Nanobody design against a Burkholderiales DUF1877 family protein

The most distinctive residue at this site was a phenylalanine, set between two lysines on a strand of the target, a DUF1877 family protein from Burkholderiales. Nearby helices and loops supplied methionines, leucines, prolines and alanines, making a mostly nonpolar patch with some charge around it.

Target sequence: MLTDILVASTEDIPAILSGESANWPILKFKALDNMVLAGLWSALGGTTATEFEGEKHLRAHTQERWVFEFPEDFVRRLSAAQSEAIPGISAVWAKHDEMVHMGAEGPAIEPLVEALTKFAREATSQGKRLFLSMSL

Starting nanobody (VHH): QVQLVETGGGLVQPGGSLRLSCAASGFTVGKYTMGWARQVPGKGLEWVSRIFVFDFELYQDSVKGRFTISRDNAKSTVYLQMNSLKPEDTAVYYCAKSTVSGGTLYYLWGQGTQVTVSS

Modelled complex:
């Protein structure tokens, strides 16, 4: 399963859903789905981690693609995370059940957490949102 | 026993392509950060590209759009596809595997493969 994170606006959802190649800033992953990302939300101190789970933030889908919108608070907490906080966030996220099954370790995922904080700051600086696109 | 064996280096003309392979054994490739670093003559060791969990990829700016890192977990192999090669890409290329011990991140390295870009 391909899992892309994009900086975009709500009006872009139809184009994202179609799989269009546009000029959106994009981070490309495999298997980094909403369930795994719910663990990061919890690691950021979010009290509603289970809200990113399931269909609560699913904005659109086809049989082949699902588009989720990151909760506004999630983006805000990522944007606000300073370099000094990254080791702690990474250590907590690495202990989430999905991450433990993958064998992920805190120090090894710090560059991933850093990239996500930068990406969230890019979205915030442009007055835009973060979206997760999952495709087969 | 962890082993990393690089192959695919050689002599190529500017504008040419090479594919480097890193045959890995003793661990599950998909669970670790894997990467390619190079030793350019007269310079220190520098990262070229890394692939993290979830197949997140990082590239040195000078190779973005020309080089692609990938891995095949079934074959326990990591690749570096190098296109549009330039003389400044001449280096010994090393495969790397992340290791965490006592909370400290470090890398295990292969023996390297020479890439020479020359007319």
């Amino acid at each position: 399963m391909l899992t892309d994170i994009l900086v975009a606006s709500t009006e872009d959802i139809p184009a994202i859903l179609s799989g269009e190649s546009a000029n959106w800033p994009i981070l490309k992953f495999k298997a980094l789905d909403n369930m795994v990302l719910a663990g990061l939300w919890s690691a950021l101190g979010g009290t509603t981690a289970t809200e990113f789970e399931g269909e609560k933030h699913l904005r659109a889908h086809t049989q082949e693609r699902w588009v989720f919108e990151f909760p506004e608070d999630f983006v805000r907490r990522l944007s606000a995370a300073q370099s000094e906080a990254i080791p702690g966030i990474s250590a907590v996220w690495a202990k989430h059940d999905e991450m433990v099954h993958m064998g992920a370790e805190g120090p090894a995922i710090e560059p991933l957490v850093e990239a996500l904080t930068k990406f969230a700051r890019e979205a915030t600086s442009q007055g835009k949102r973060l979206f997760l696109s999952m495709s087969l | 026993q962890v082993q990393l064996v690089e192959t695919g280096g050689g002599l190529v003309q500017p504008g040419g392509s090479l594919r480097l392979s890193c045959a890995a054994s003793g661990f599950t490739v998909g669970k670790y950060t894997m990467g390619w670093a190079r030793q350019v003559p007269g310079k220190g060791l520098e990262w070229v590209s890394r692939i993290f969990v979830f197949d997140f990829e990082l590239y040195q700016d000078s190779v973005k759009g020309r080089f692609t890192i990938s891995r095949d977990n079934a074959k326990s192999t990591v690749y570096l596809q190098m296109n549009s090669l330039k003389p400044e890409d001449t280096a010994v290329y090393y495969c790397a595997k992340s290791t965490v011990s006592g909370g400290t991140l470090y890398y295990l390295w292969g023996q390297g493969t020479q890439v020479t870009v020359s007319s």

All structures and outcomes here were computed, so treat them as plausible guesses rather than measurements. Numbering runs sequentially along each chain and follows no antibody scheme.

The starting binder made most of its contacts through CDR2. Its Phe54 lay against target Phe29, Ala31, Leu32, Val36, Met99, Met102 and Leu112, and formed a backbone-to-backbone hydrogen bond with target Lys30. Binder Asp55 made a salt bridge to that same lysine, binder Phe56 rested on target Phe29, Leu112 and Ala115, and binder Phe52 sat against target Pro111. In CDR3, binder Val100 met target Glu105 and Pro107. Every change below was made in the binder, and each mutant was compared with the parent, meaning the best design at that point.

1. D55G+L105I was a large predicted loss for binding. In the parent, binder Asp55 paired with target Lys30, while binder Leu105 in CDR3 only grazed target Pro107. The mutant could not be placed reliably on the target, so it offered no new contacts to inspect. Glycine cannot form the salt bridge and also makes a loop more flexible, which made D55G the natural suspect, but the two changes were not separated. Neither was kept.

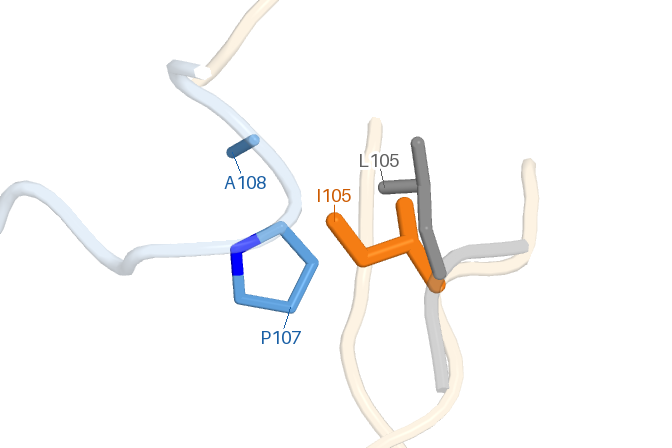
L105I is shown near target Pro107 and Ala108, with the mutant laid onto the parent's pose, the old side chain in gray, the new one in orange and target residues in blue. Here and below, any dashes link polar atoms that lie close in one sampled model; the description keeps to bonds found in a majority of the models.

2. F56I: predicted binding deteriorated sharply versus the parent. The ring of binder Phe56 had spanned target Phe29 on the strand and Leu112 and Ala115 on a helix, and with isoleucine no trustworthy binding orientation emerged. Isoleucine is also hydrophobic, but it is shorter and branches next to the backbone, so it probably lacked the reach and flat face to cover that surface. Phe56 stayed.

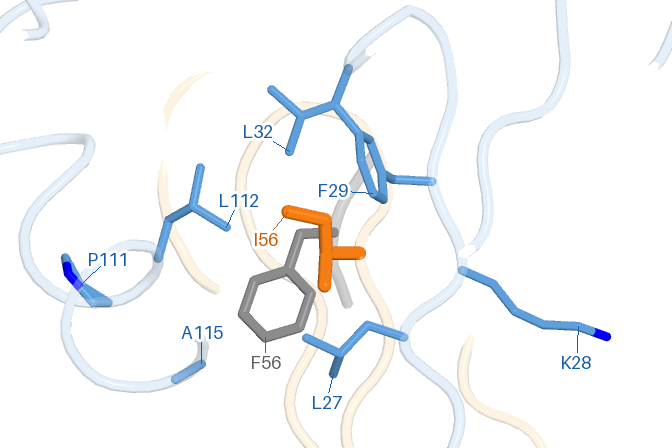
F56I is shown with target residues including Phe29, Leu112 and Ala115.

3. K31R came out ahead of the parent in the prediction. Binder Lys31 in CDR1 had brushed target Met102 and Gly103, and arginine added an equally light touch on target His101. Arginine keeps the positive charge and offers more hydrogen-bond donors, which might suit the backbone carbonyls at the end of a helix, though contacts this faint did not really explain the gain. This mutant became the parent.

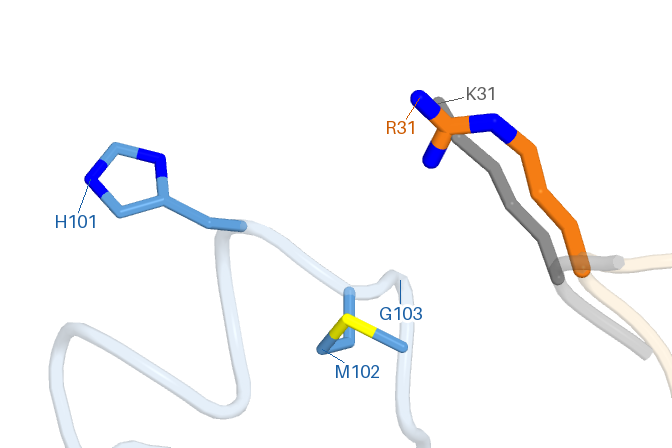
K31R is shown beside target His101, Met102 and Gly103.

4. The mutant R50M+F54M was classed as strongly reducing predicted affinity. Binder Arg50 in CDR2 had only skimmed target Pro111, whereas binder Phe54 was surrounded by the nonpolar cluster that included target Phe29, Leu32, Val36 and Met99. The modelled complex became too uncertain to read. A flexible methionine plausibly filled that space less well than a rigid ring, although losing the arginine may also have mattered. Both changes were dropped.

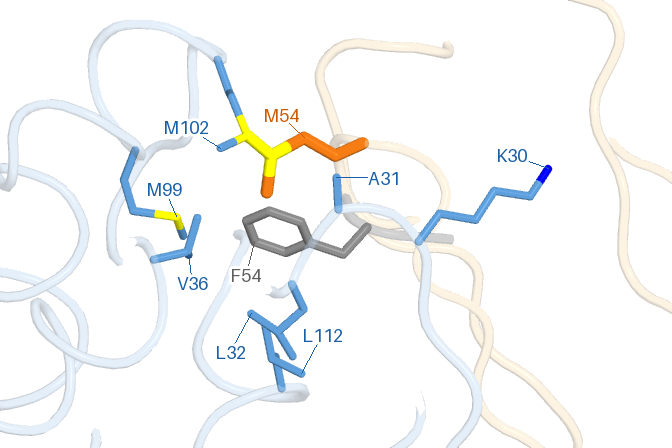
F54M is shown among target Lys30, Ala31, Leu32, Val36, Met99, Met102 and Leu112.

5. F52Y was likely a major setback for modelled binding. Tyrosine still lay against target Pro111, as phenylalanine had, but contacts shifted elsewhere. Binder Phe56 traded target Leu112 for Leu27, binder Val100 lost its packing on target Glu105, and binder Leu105 came off target Ala108, where it had rested in this parent. The added hydroxyl needs room and a polar partner, and accommodating it may have nudged the whole binder out of position. The parent was retained.

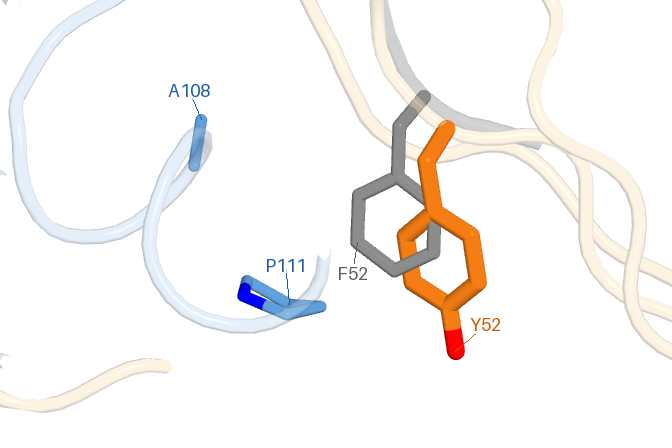
F52Y is shown next to target Ala108 and Pro111.

6. L58E+V100A was a loss for predicted binding. Binder Leu58 in CDR2 had lightly touched target Pro111, and glutamate found no lasting contact. Alanine at binder position 100 barely reached target Glu105 and Pro107, which valine had pressed against. Elsewhere, binder Arg31 gained a hydrogen bond to the backbone of target Met102, and binder Val53 settled on target Met102 and Ile109, but binder Phe54, Phe56 and Leu105 lost packing on target Lys30, Leu112 and Ala108, respectively. The gains apparently did not cover the losses. Neither change could be blamed alone, and neither was carried forward.

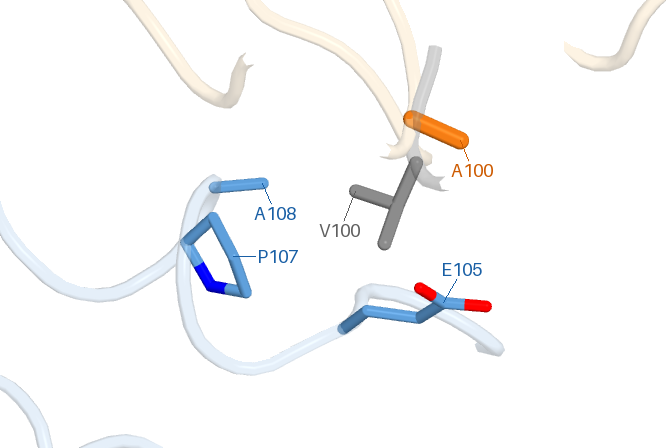
V100A is shown with target Glu105, Pro107 and Ala108.

7. T104R came out behind the parent in computed binding. Neither threonine nor arginine at this CDR3 position made a steady contact with the target, so the contacts did not explain the result. An effect on loop shape or overall charge was possible. Thr104 stayed.

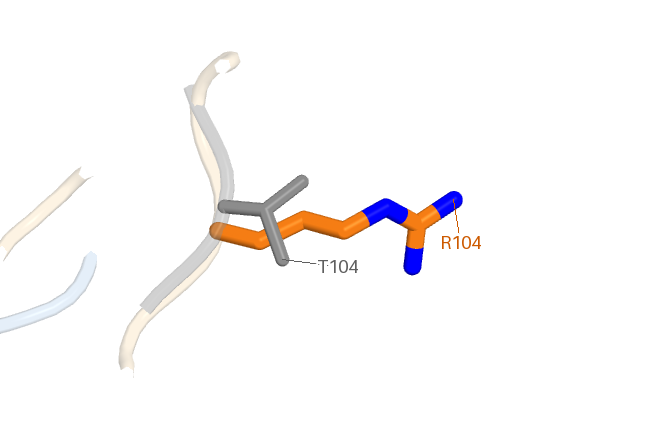
T104R is shown with no target residue close enough to be drawn.

8. The mutant F56V was predicted to be strongly affinity-reducing. It gave up the ring that had covered target Phe29, Leu112 and Ala115, and no dependable complex was obtained. Valine is smaller still than isoleucine, and their shared outcome suggested that hydrophobicity alone was insufficient here without the size or shape of phenylalanine. The parent was unchanged.

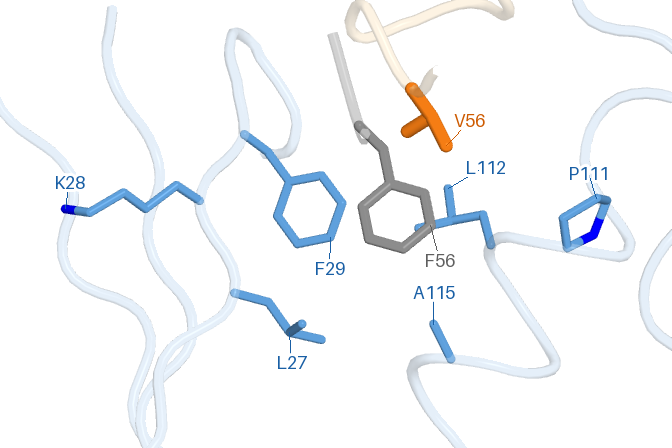
F56V is shown facing target Leu27, Lys28, Phe29, Pro111, Leu112 and Ala115.

9. L105W was likely a major setback, going by the prediction. Binder Leu105 had rested on target Ala108, and tryptophan covered target Pro107 as well. However, binder Val100 lost its packing against both target Glu105 and Pro107. The bulky indole seemed to displace its CDR3 neighbour, a reminder that a side chain can gain contacts at the expense of the rest of the interface. Leu105 was kept.

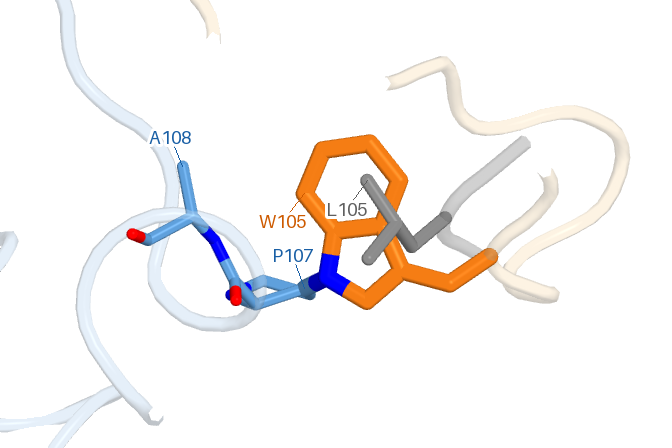
L105W is shown against target Pro107 and Ala108.

10. V53L was a predicted gain for binding. Binder Val53 in CDR2 had only just reached target Ile109, while leucine sat snugly against target Met102 and Ala104. With an extra carbon and a branch point farther from the backbone, leucine probably closed a nonpolar gap that valine was too short to fill. The new parent carried K31R+V53L.

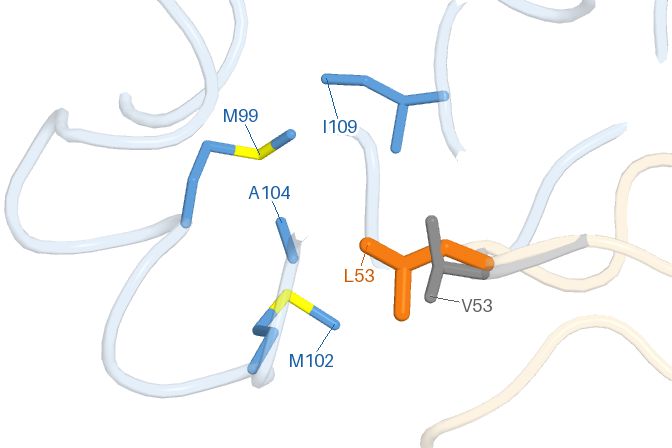
V53L is shown with target Met99, Met102, Ala104 and Ile109.

11. F52S: modelled binding deteriorated greatly versus the parent. Binder Phe52 had covered target Pro111, and the serine mutant had no reliable placement. A proline ring presents a nonpolar surface, and a small polar side chain presumably left it uncovered while offering nothing in return. The change was discarded.

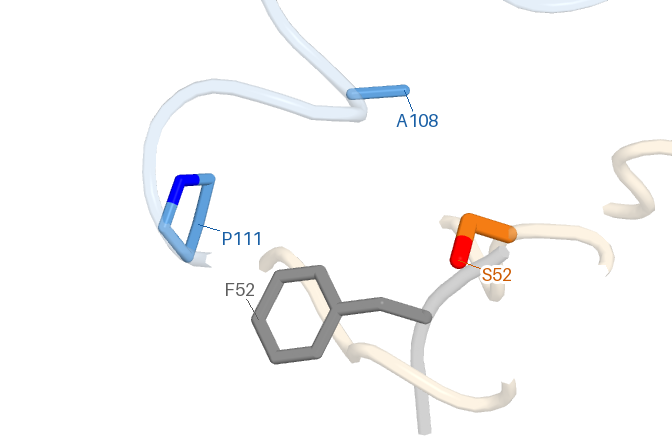
F52S is shown near target Ala108 and Pro111.

12. L53W came out far behind the parent in predicted binding. Tryptophan kept leucine's contacts with target Met102 and Ala104 and added target Gly103, Ala108 and Ile109, while binder Arg31 gained a hydrogen bond to the backbone of target Met102. Against that, binder Phe56 lost its packing on target Leu112. The indole may have overfilled the gap and levered CDR2 away from the helix. The same contact had disappeared with F52Y and L58E+V100A, which made it a useful warning sign, though not a proven cause. Leu53 stayed.

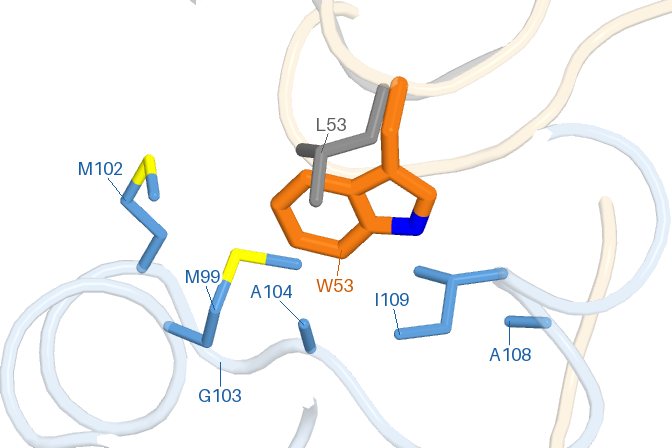
L53W is shown among target Met99, Met102, Gly103, Ala104, Ala108 and Ile109.

13. The mutant F52M+F54I was classed as greatly reducing computed affinity. It removed both the binder ring on target Pro111 and the one nestled among target Phe29, Leu32, Met102 and their neighbours, and the resulting arrangement was too uncertain to interpret. Both replacements were hydrophobic, so lost shape and volume were the likelier problem, but this mutant could not show how much each contributed. The parent stood.

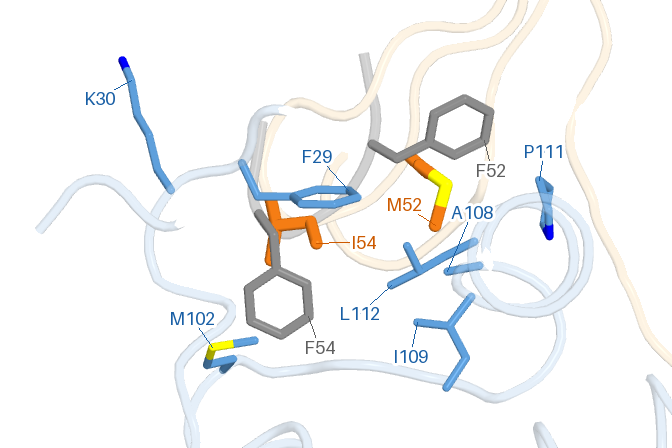
F52M+F54I is shown with target residues including Phe29, Met102, Pro111 and Leu112.

14. F52L+Y107W was likely an improvement in modelled binding. Binder Leu52 kept the contact with target Pro111 and also reached target Leu112, perhaps because a compact, branched side chain fitted the helix surface better than a flat ring. Binder position 107 in CDR3 had no persistent target contact as either tyrosine or tryptophan. The contacts pointed toward F52L, but an indirect contribution from Y107W could not be excluded. Both changes entered the parent.

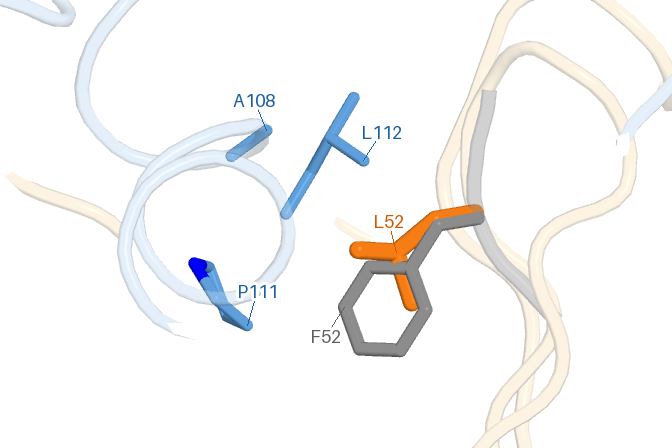
F52L is shown beside target Ala108, Pro111 and Leu112.

15. F54I was a large loss for predicted binding. Binder Phe54 had still occupied the nonpolar cluster and held its backbone hydrogen bond to target Lys30, and with isoleucine the binder no longer docked convincingly. Here the change stood alone, showing that it could do the damage without F52M, at least in this parent. Isoleucine probably underfilled the space, and its branching may have disturbed the backbone pairing. Phe54 was retained.

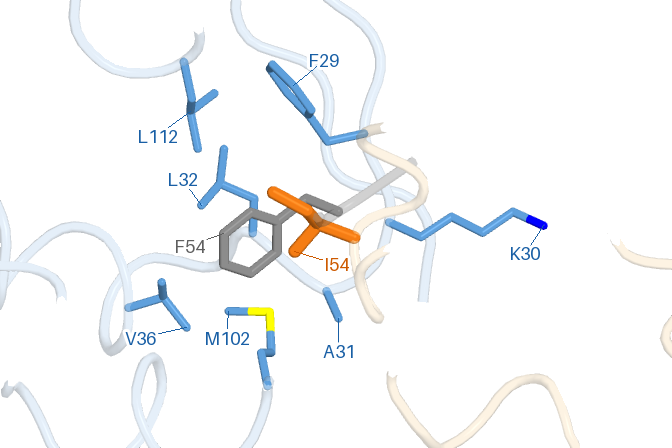
F54I is shown among target Phe29, Lys30, Ala31, Leu32, Val36, Met102 and Leu112.

The best design overall was K31R+F52L+V53L+Y107W. It was predicted to bind far better than the starting nanobody, and its interface was modelled with confidence.

Final sequence: QVQLVETGGGLVQPGGSLRLSCAASGFTVGRYTMGWARQVPGKGLEWVSRILLFDFELYQDSVKGRFTISRDNAKSTVYLQMNSLKPEDTAVYYCAKSTVSGGTLYWLWGQGTQVTVSS

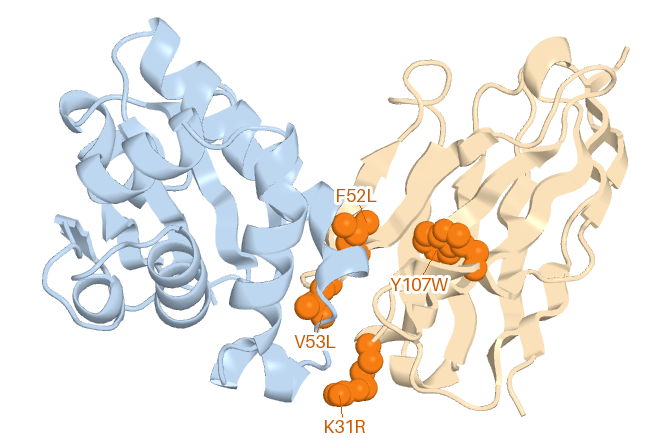
The whole final complex is shown with the target in pale blue, the binder in pale orange and the side chains that differ from the start as orange spheres.

For this target, the predictions favored a closely fitted, mostly hydrophobic CDR2, with binder positions 52 to 56 carrying the interface. They favored phenylalanine at 54, filling the cluster around target Phe29, Leu32 and Met102 while its backbone paired with target Lys30, and another phenylalanine at 56, bridging target Phe29, Leu112 and Ala115. Aspartate at 55 supplied the opposite charge to target Lys30, although its importance was never tested alone. Medium-sized nonpolar residues suited the adjoining positions, with leucine at 53 against target Met102 and Ala104, and leucine at 52, introduced together with Y107W, against target Pro111 and Leu112. At the rim, the favored binder had arginine at 31 and kept valine at 100 on target Glu105 and Pro107.

The predictions argued against exchanging the rings at binder positions 54 and 56 for smaller aliphatic side chains, putting a hydroxyl-bearing residue at 52, or placing arginine at 104. They also disfavored tryptophan at 53 or 105, where extra local contact came with lost packing elsewhere.